A tryptophan sits on one helix of this target's binding site, with arginines close by in the sequence and acidic residues a little further along. A tryptophan offers a broad, greasy surface, arginines call for negative charge, and acids call for positive charge, so a binder must answer all three. The target is the oxygen sensor histidine kinase NreB, or one domain of it, from the Terrabacteria group. The binder is a minibinder of 82 residues. Every structure and every effect on binding described here is computed by a prediction model; none has been measured in a laboratory.

Target sequence: MVLEERTRIARDIHDTLAQGFTGIVIQLEVAEDALADDPEEARAHLLRARSLARESLAEARRSVWALRPEILEQPDLVSSIASLVSELTREAPISIELTNHGTPRPLMYEVESDLLRVCQEALTNALRHARAANLRVALTFDPGHVQLCVEDDGQGFAPSLQPHGRGFGLLGMQERVERWGGHLTLASQPGQGTRLMARVPVPEPA

Starting design: QRRRRSADILLKFNPDGTIIFRFTRPSDPETAEDIAALLGDITTETDDDGNVTYTFTGKFADIDDAVDIFDLISRQYRLAAQ

Here is the predicted structure of the unmutated complex.
């Protein structure tokens, strides 16, 4: 059954790509034929060829995604963070950099969920409080630990003036990390941005 | 032998809408070349250890496509580590 479904999906991908390439070639040939006599018509066909290529590529990506066995699994943590980051770039003109160091691997669902919540809260605080130009999110996979770092170059704050991280959600983030035996640190000074780091022990990869 | 690097996989969103992908030591050269072909305008650099860094800089009509490509790259690194 799984093999029969994969064979059917592969055939559908082949047919879709063949149709896409055929359409692209036709538009390019029509554009080439029109180039000397009607350059505006040629340009229109070039734009349509480009549009067909983009549509075909997007469809191929979705179809290939369905074929991979790991597609039956939930998105990994770094990909979930990428989705979160992309949403934030739609809401504000800010530079956000996401990096992954080490080999991404699946973690226990509850660990990933809590780290994602910590990341979301930290990014929200950076946007709400920091007026930062640059945000950085780094996910690091070590053999026995995973580390999430969220850093901004915004205005920062003095932790002594806001004990317990009120308005920043520090206690909630700390609870989410510590329930897994992890540790959360926060470094912030006025004018020097904010850096949050969560480090959680996790099983070594097999 | 590879040591600590600035990043294995990078995805950057700039305020002007430009997106940067950078990835080094693709888990499977054939798969990495397939992903590079999906991105199009990609540059390559080889370091002294023989690792290849692929860099794409450009804009996407749909920002969700950039996230999907990042997910594909990340999953390829996971599979190659097995």
């Amino acid at each position: 059954m799984v093999l029969e479904e994969r064979t059917r999906i592969a055939r559908d991908i082949h047919d879709t790509l063949a149709q896409g390439f055929t359409g692209i070639v036709i538009q390019l040939e029509v554009a080439e034929d029109a180039l000397a006599d009607d350059p505006e018509e040629a340009r229109a066909h070039l734009l349509r060829a480009r549009s067909l290529a983009r549509e075909s590529l997007a469809e191929a990506r979705r179809s290939v995604w369905a074929l991979r066995p790991e597609i039956l699994e939930q998105p990994d943590l770094v990909s979930s963070i990428a989705s979160l980051v992309s949403e934030l770039t739609r809401e504000a003109p800010i530079s956000i950099e996401l990096t992954n160091h080490g080999t991404p691997r699946p973690l226990m669902y509850e660990v990933e969920s809590d780290l994602l919540r910590v990341c979301q809260e930290a990014l929200t605080n950076a946007l709400r409080h920091a007026r930062a130009a640059n945000l950085r999110v780094a996910l690091t996979f070590d053999p026995g630990h995973v580390q999430l770092c969220v850093e901004d170059d915004g205005q920062g704050f003095a932790p002594s003036l806001q004990p317990h991280g009120r308005g920043f959600g520090l206690l909630g983030m700390q609870e989410r990390v510590e329930r897994w035996g992890g540790h959360l640190t926060l470094a912030s000074q006025p004018g020097q941005g904010t850096r949050l780091m969560a480090r959680v022990p996790v099983p070594e990869p097999a | 032998q590879r040591r600590r690097r600035s990043a294995d996989i990078l995805l950057k969103f700039n305020p002007d809408g430009t997106i940067i992908f950078r990835f080094t030591r693709p888990s499977d050269p054939e798969t990495a070349e397939d992903i590079a072909a999906l991105l199009g305008d990609i540059t390559t650099e080889t370091d002294d250890d023989g690792n290849v860094t692929y860099t794409f800089t450009g804009k996407f009509a749909d920002i969700d496509d950039a996230v999907d490509i990042f997910d594909l790259i990340s999953r390829q690194y996971r599979l190659a580590a097995q």

The tryptophan is the target's W65. The starting design meets the site with two main elements. Its strand 1 runs beside the target strand S95–H101, pairing backbone to backbone through D8, I9, L11 and F13, while the F13 side chain rests against the target's V85, S86 and T89. Its helix 2 covers the target's helices: V67 and F70 supply nonpolar contacts, D64 forms a salt bridge with the target's R90, and R78 lies along the loop P104–P106.

The first design carries F13→M/L38→I/L72→I. Predicted binding is reduced. In strand 1, M13 keeps the contacts F13 had with the target's V85, S86 and T89, as well as the backbone pairing with I96. In helix 1, position 38 trades the target's L57 for L17, and in helix 2, I72 now rests on R61 where L72 lightly met W65. The binder's S74 also loses its hydrogen bond to D76. Methionine lacks the flat ring of phenylalanine, which may matter, but the contacts do not settle which edit is costly.

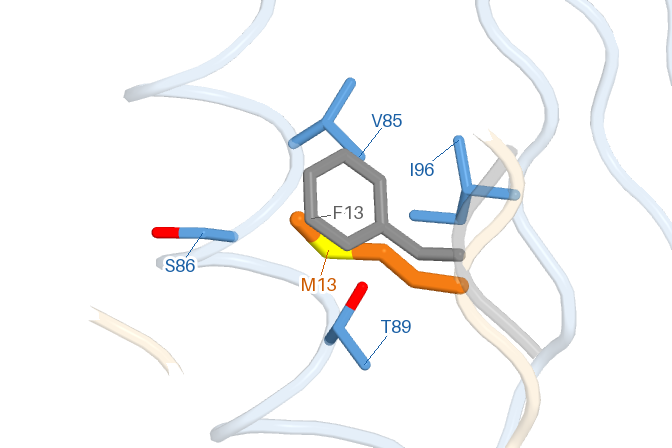
Close-up of F13→M, with the old side chain in gray, the new one in orange and the target's V85, S86, T89 and I96 in blue. Throughout, dashed lines are the polar contacts of just the one model drawn; a bond that most other predictions lack is treated as absent in the text.

The next design makes D8→E/I63→P/V67→A. Predicted binding is improved, and these edits are carried forward. In strand 1, D8 paired with the target's N100 through its backbone and reached the backbone of G102 with its side chain; E8 lies against H101 instead. At the start of helix 2, P63 gains firm contact with S86 and R90. A67 still meets A82 but gives up S83. Nearby, D62 forms a new salt bridge with R90, and D64 adds a hydrogen bond to S86. A second acid beside the positive R90 probably helps, although three edits arrive together and some helix 2 contacts, including a hydrogen bond from D71 to S79, are lost.

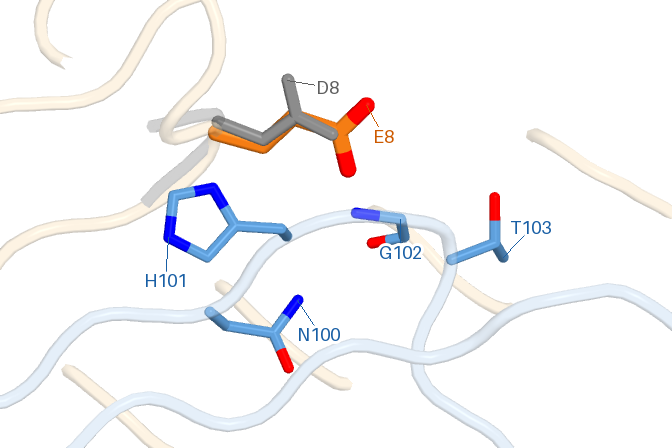
Close-up of D8→E beside the target's N100, H101, G102 and T103.

On that background comes F13→L/D62→V/Y77→I. Predicted binding is sharply reduced. L13 keeps V85 and S86 but loses T89. V62, in the loop before helix 2, no longer holds the target, whereas D62 bridged to R90. I77, near the end of helix 2, gains contacts with D76, V78 and P104, yet the whole binder moves. Valine has no charge to offer R90, a likely part of the loss.

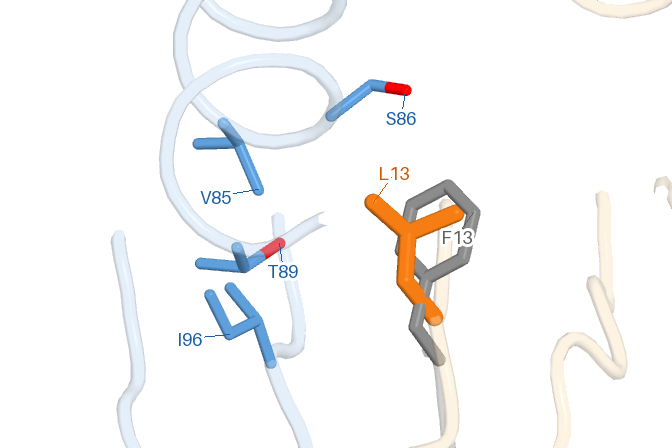
Close-up of F13→L beside the target's V85, S86, T89 and I96.

Another design has K12→Y/F13→I/S74→M. There is a large predicted loss, and the model finds no placement it trusts, so the new contacts cannot be read. In the best design so far, K12 lies against the target's E97, F13 against V85, S86 and T89, and S74 only grazes V78 and P104. Tyrosine removes a positive charge next to the acidic E97, which may contribute, but the three edits cannot be separated.

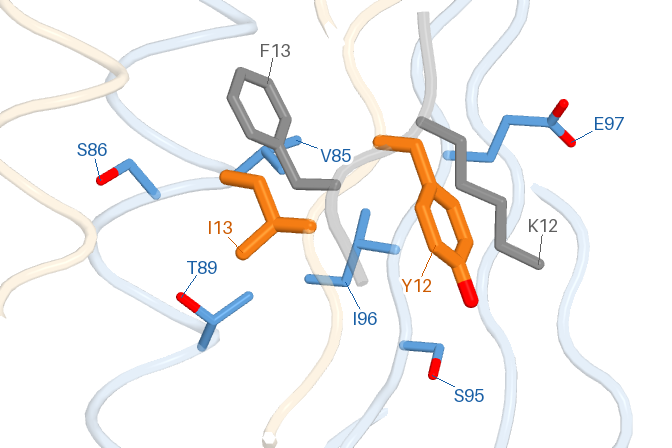
Close-up of F13→I and K12→Y beside the target's V85, S86, T89, S95, I96 and E97.

E8→Q/L11→R/A81→F is tried next. Predicted binding falls sharply, again without a dependable placement. E8 had rested on the target's H101, L11 had paired with the backbone of L98 in the middle of strand 1, and A81 had met T103 near the end of helix 2. Arginine is both longer than leucine and charged, so it may fit poorly at position 11; the shared loss does not prove it.

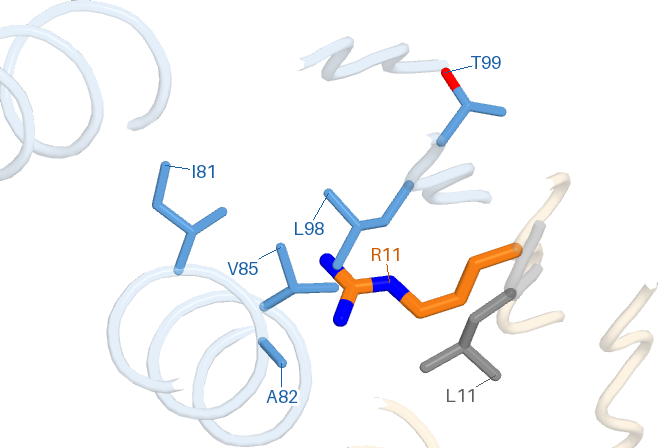
Close-up of L11→R beside the target's I81, A82, V85, L98 and T99.

The design with I9→S/L10→F/A67→F follows. Predicted binding is much reduced, and the model cannot settle the complex. Previously I9 paired with the target's N100 and lay against it, L10 covered E97 and T99, and A67 sat on A82 in helix 2. Phenylalanine is far larger than alanine, so crowding at position 67 is a plausible cause, though strand 1 changes at two positions as well.

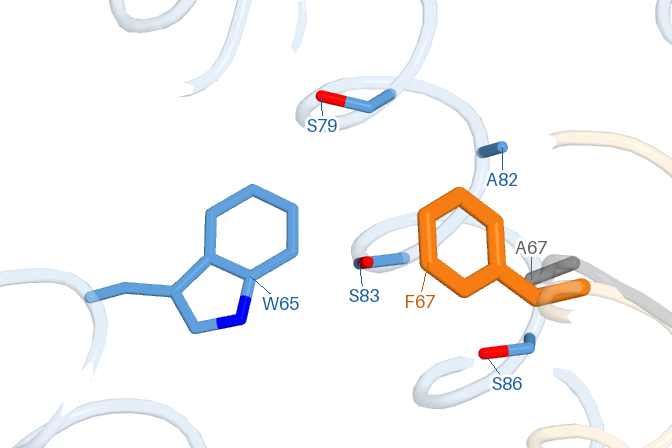
Close-up of A67→F beside the target's W65, S79, A82, S83 and S86.

In S6→L/A7→T/A81→T, two edits fall in the loop before strand 1 and one near the end of helix 2. The predicted loss is large. L6 finds only a light contact with the target's G102, while T7 gains a backbone pairing with that same residue. T81 loses the contact A81 had with T103. The binder also shifts: L10 leaves T99, P63 leaves R90, and L72 gains V64. These mixed changes do not single out a cause.

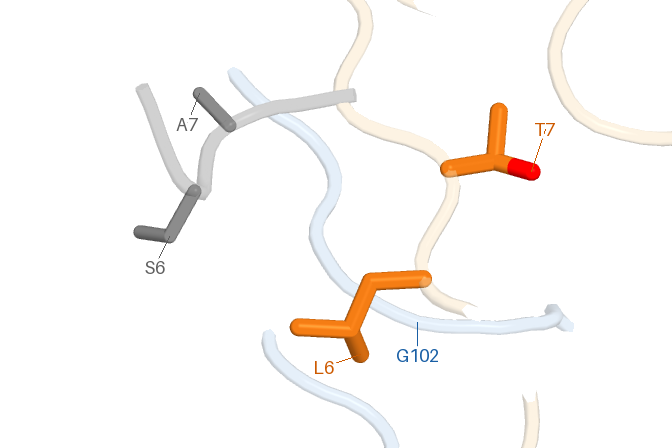
Close-up of A7→T and S6→L beside the target's G102.

The edits S6→R/N14→H/S74→P come together in another design. Predicted binding drops steeply, with no reliable arrangement of the two chains. Before the edits, S6 had no lasting contact, N14 at the end of strand 1 brushed the target's I94 and S95, and S74 brushed V78 and P104. Proline tends to disrupt the interior of a helix, so S74→P is a reasonable suspect, but not an isolated one.

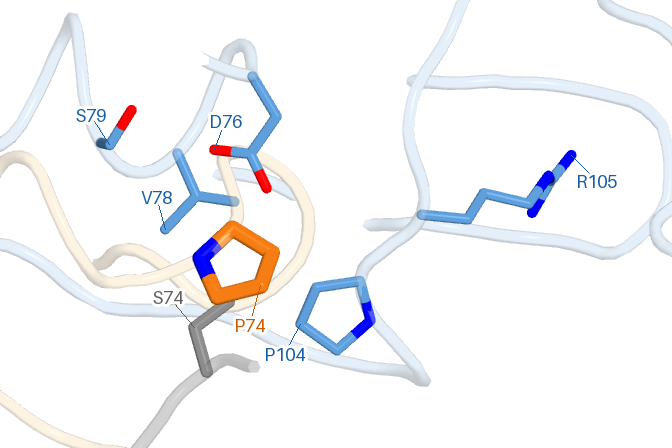
Close-up of S74→P beside the target's D76, V78, S79, P104 and R105.

A further design combines I9→T/P15→R/R78→A. Predicted binding is sharply reduced. T9 keeps the backbone pairing with the target's N100 but loses the side-chain contact. R15, in the loop after strand 1, stays on P93, I94 and S95 and adds a hydrogen bond to the backbone of P93. In helix 2, A78 merely grazes T103 and P104, where R78 had lain firmly on P104 and P106. The binder shifts as well. Alanine is much shorter than arginine and uncharged, which probably weakens this end of the helix.

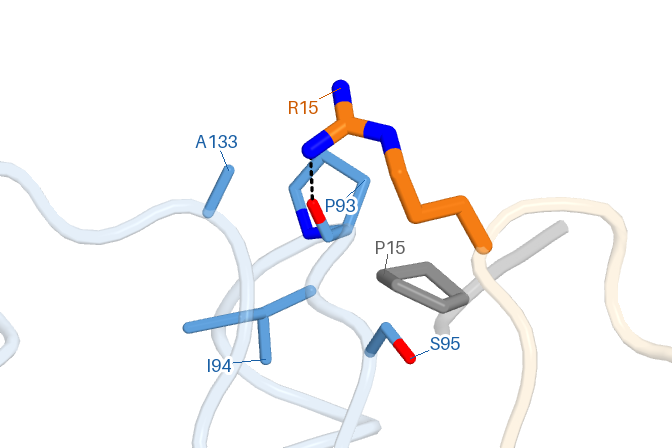
Close-up of P15→R beside the target's P93, I94, S95 and A133.

With L10→I/K12→V/D64→T, the predicted loss is again large. I10 keeps the target's E97 and T99, and V12 still lies on E97, though without lysine's charge. T64 only skims S86, E87 and R90, where D64 had both a hydrogen bond to S86 and a salt bridge to R90. The binder moves, and new hydrogen bonds from E8 to H101 and from D71 to S79 do not rescue the prediction. The missing negative charge opposite R90 is a likely contributor.

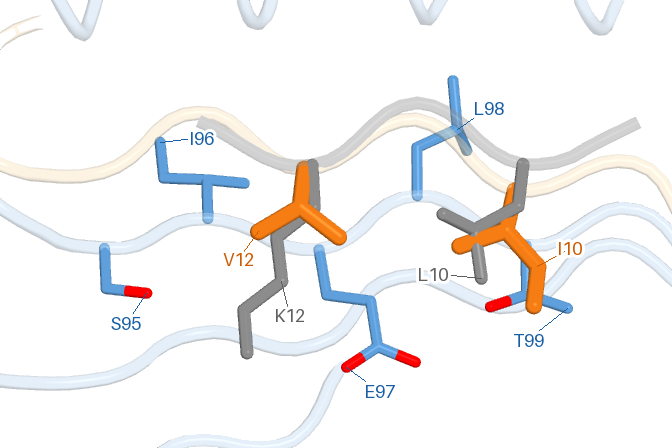
Close-up of L10→I and K12→V beside the target's S95, I96, E97, L98 and T99.

L11→F/F13→H/A61→P changes two strand positions and the loop before helix 2. Predicted binding is far weaker, and the model offers no trustworthy placement. L11 had paired with the target's L98, F13 had paired with I96 and covered V85, S86 and T89, and A61 had only a light contact with R54. Histidine is more polar than phenylalanine and may suit the surface around V85 less well, but F11 and P61 share the result.

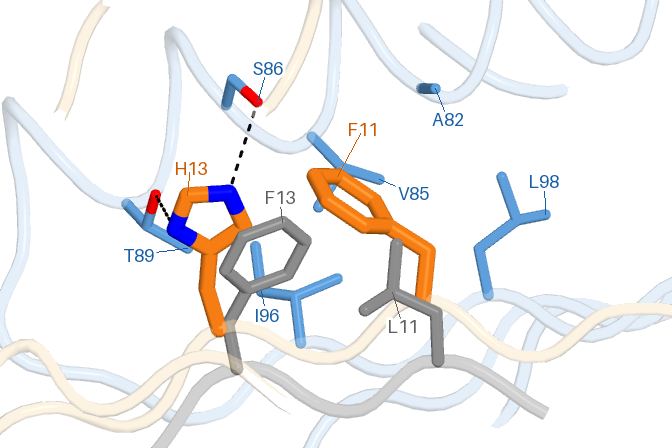
Close-up of F13→H and L11→F beside the target's A82, V85, S86, T89, I96 and L98.

Three edits around the start of helix 2 make the design A61→T/D62→P/D64→E. Predicted binding is greatly reduced. T61 and P62 have no lasting contact with the target, so the D62 salt bridge to R90 is gone. E64 keeps its own bridge to R90 but loses the hydrogen bond to S86. With proline uncharged, one acid is left where two had faced R90, which may explain part of the loss.

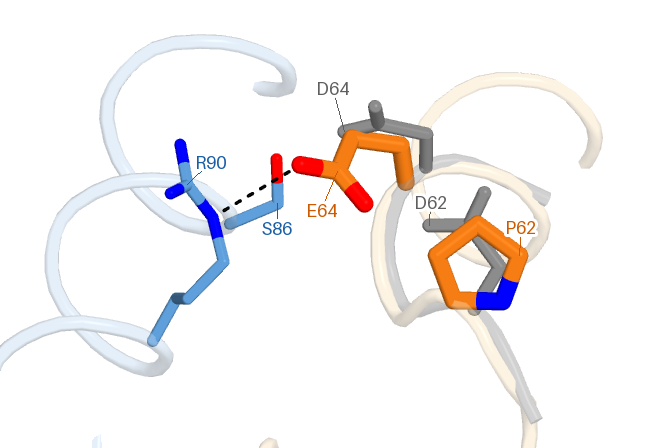
Close-up of D64→E and D62→P beside the target's S86 and R90.

S6→Y/D62→Q/Y77→T tests the same loop position with a different side chain. The predicted loss is large. Y6 gains a faint contact with the target's H101, and T77 sits more firmly than Y77 on T103 and P104. Q62, however, loses R90, and as the binder shifts, the unedited D64 loses both R90 and S86. Glutamine is polar but neutral, so it cannot replace the salt bridge; this is the most plausible weakness.

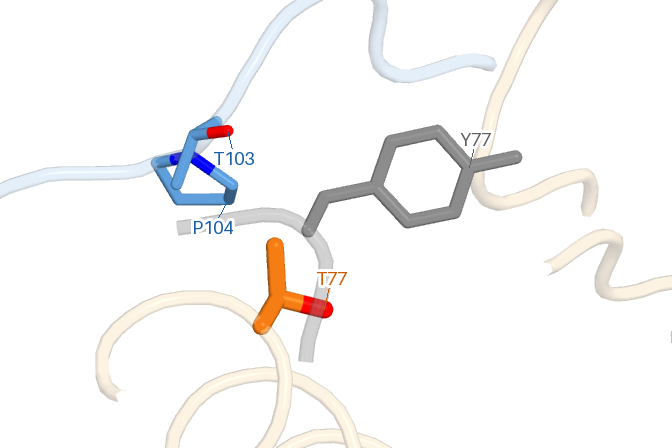
Close-up of Y77→T beside the target's T103 and P104.

The design E8→S/A67→L/R78→L spreads its edits over strand 1 and helix 2. Predicted binding is sharply reduced. S8 only skims the target's N100 and H101, and L78 keeps P104 but loses P106. L67 touches more than A67 did, reaching A82, S83 and S86, yet the binder shifts, and D62 and P63 both lose R90. Leucine's extra bulk may push the helix out of place, although the other edits could also do so.

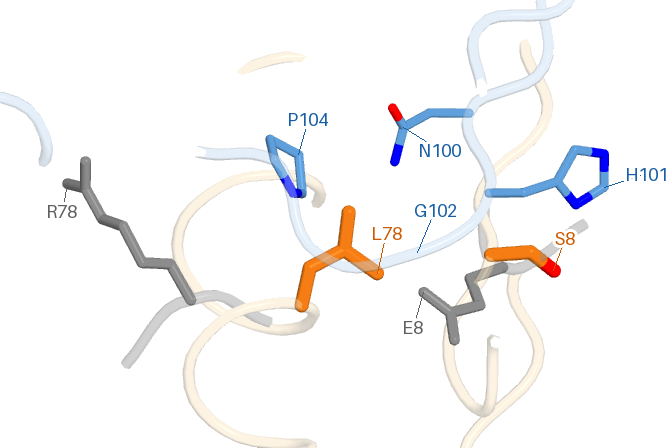
Close-up of R78→L and E8→S beside the target's N100, H101, G102 and P104.

Another combination is I9→R/F13→H/R78→N. Predicted binding falls by a large margin, and no placement can be relied on. The edits replace I9, which paired with the target's N100; F13, which covered V85, S86 and T89; and R78, which lay on P104 and P106. Asparagine is shorter than arginine and has no charge, a possible handicap at position 78, but any of the three could dominate.

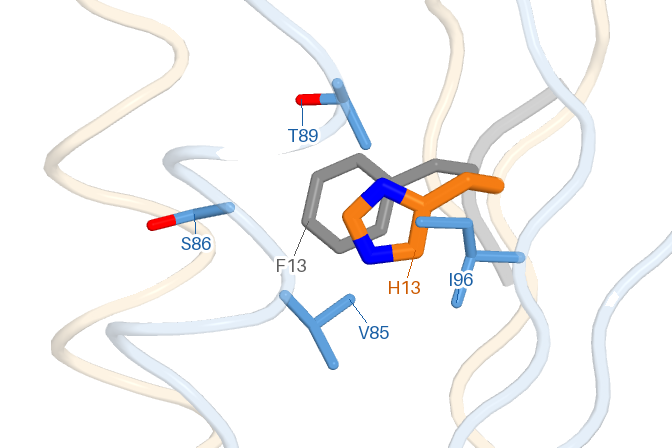
Close-up of F13→H beside the target's V85, S86, T89 and I96.

S6→M/S27→I/D71→N touches two loops and helix 2. Predicted binding is improved, and this becomes the best design so far. M6 now covers the target's H101 and G102, where S6 had no lasting contact. I27 finds nothing on the target, as S27 did before it. N71 stays against S79, but is no longer a negative charge near the acidic D76. Elsewhere, D34 forms a salt bridge with R68, L38 meets R61 and I69 meets W65, while L10 loses T99. Relief of the repulsion between D71 and D76 probably helps, but the gain belongs to the set.

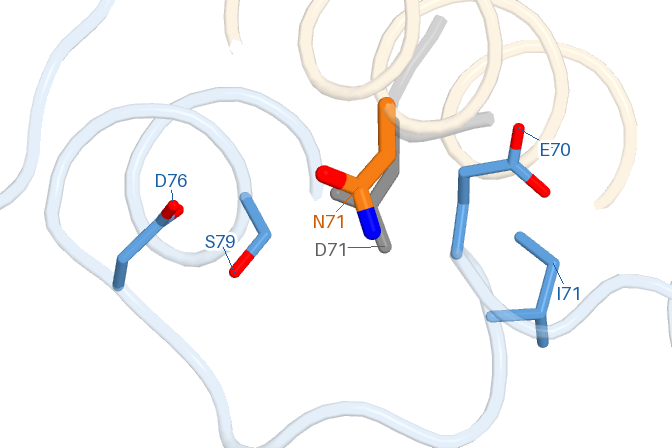
Close-up of D71→N beside the target's E70, I71, D76 and S79.

Built on those edits, P15→L/Y77→W/L79→R is tried. Predicted binding is reduced. L15 meets the target's P93 and I94 but gives up S95, and W77 has only a light contact with T103. R79 gains E70 and a salt bridge with E73, a sensible match of opposite charges that still does not lift the design. The contacts, several of them new, do not explain the loss.

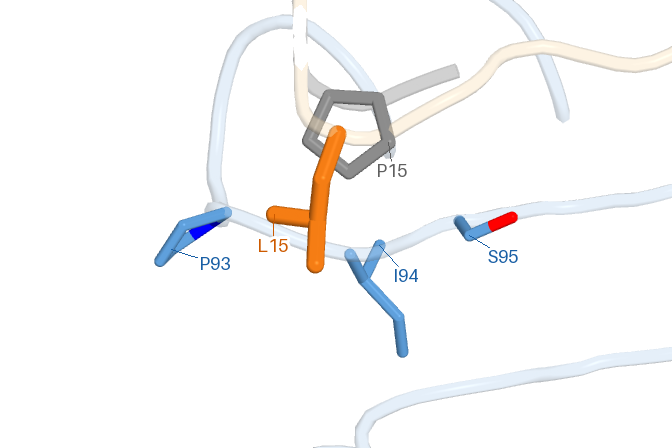
Close-up of P15→L beside the target's P93, I94 and S95.

N14→K/P15→L/Y77→W repeats two of those edits with a different partner. Predicted binding is again reduced. K14 grazes the target's S95 just as N14 did, L15 again swaps S95 for P93, and W77 still only skims T103 and P104. E8 gains a backbone pairing with N100 and a side-chain hydrogen bond to the backbone of G102, but M6 leaves H101, A7 loses its pairing with G102, and L38 leaves R61. Those losses may outweigh the gains; they cannot be assigned to one edit.

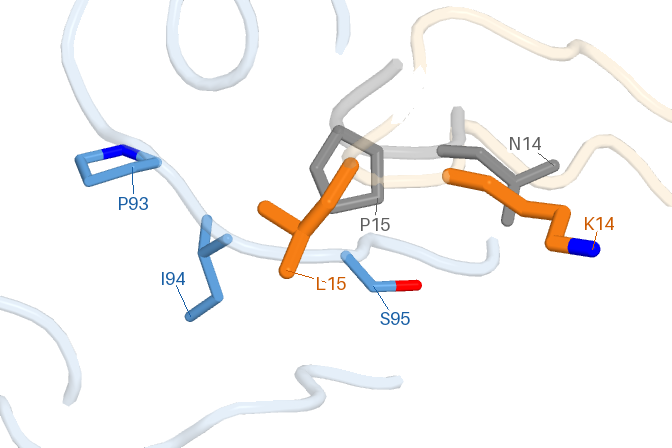
Close-up of P15→L and N14→K beside the target's P93, I94 and S95.

The best design overall therefore carries D8→E/I63→P/V67→A and S6→M/S27→I/D71→N. Its predicted binding is far better than that of the starting design, and the model is confident of the interface.

Final design: QRRRRMAEILLKFNPDGTIIFRFTRPIDPETAEDIAALLGDITTETDDDGNVTYTFTGKFADPDDAADIFNLISRQYRLAAQ

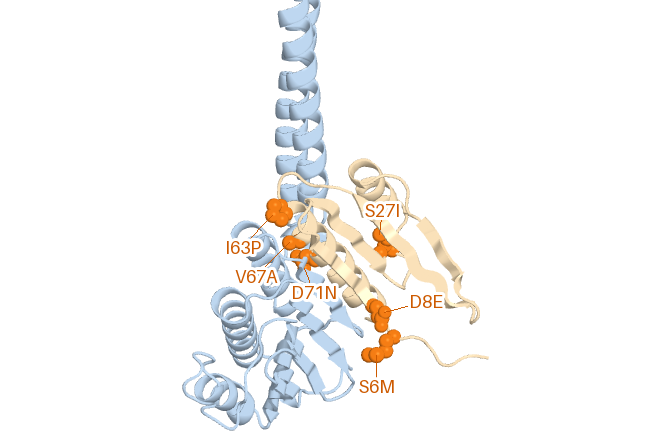
The whole final complex, with the target in pale blue, the binder in pale orange and the side chains that differ from the start as orange spheres.

What this target wants, as far as the predictions show, is a strand, a charged corner and a well-fitted helix. Binder strand 1 pairs with the target's I96, L98 and N100 through F13, L11 and I9. The predictions favor keeping phenylalanine at 13, since methionine, leucine, isoleucine and histidine all appear in weaker designs, and keeping the nonpolar residues at 9, 10 and 11. Lysine at 12 suits the target's E97, and both neutral replacements accompany large losses. Just before the strand, methionine at 6 gives useful cover over H101 and G102, whereas leucine, arginine and tyrosine there came with losses.

The target's R90 calls for acids. D62 and D64 both bridge to it, and every design that replaces D62 is predicted to be much weaker. Position 67 is best kept small: alanine is in the improved design, while phenylalanine and leucine are in poor ones. Near the target's acidic E70, E73 and D76, the binder should offer positive or neutral side chains. R75 and R78 both form salt bridges with E73 and D76, and N71 avoids the repulsion an aspartate would bring. The nonpolar L38, I69 and L72 gather around W65, the tryptophan where this account began.

The things to avoid are bulk at 67, loss of charge at 62, shortened side chains at 78, and proline inside helix 2, though its first residue, 63, accepts one. P15 is also best left alone, as arginine and leucine there both came with losses. Nearly all these lessons rest on edits made in groups, so they are leanings rather than proofs. A new contact is not enough by itself, either: the added salt bridge from R79 came in a design predicted to bind less well.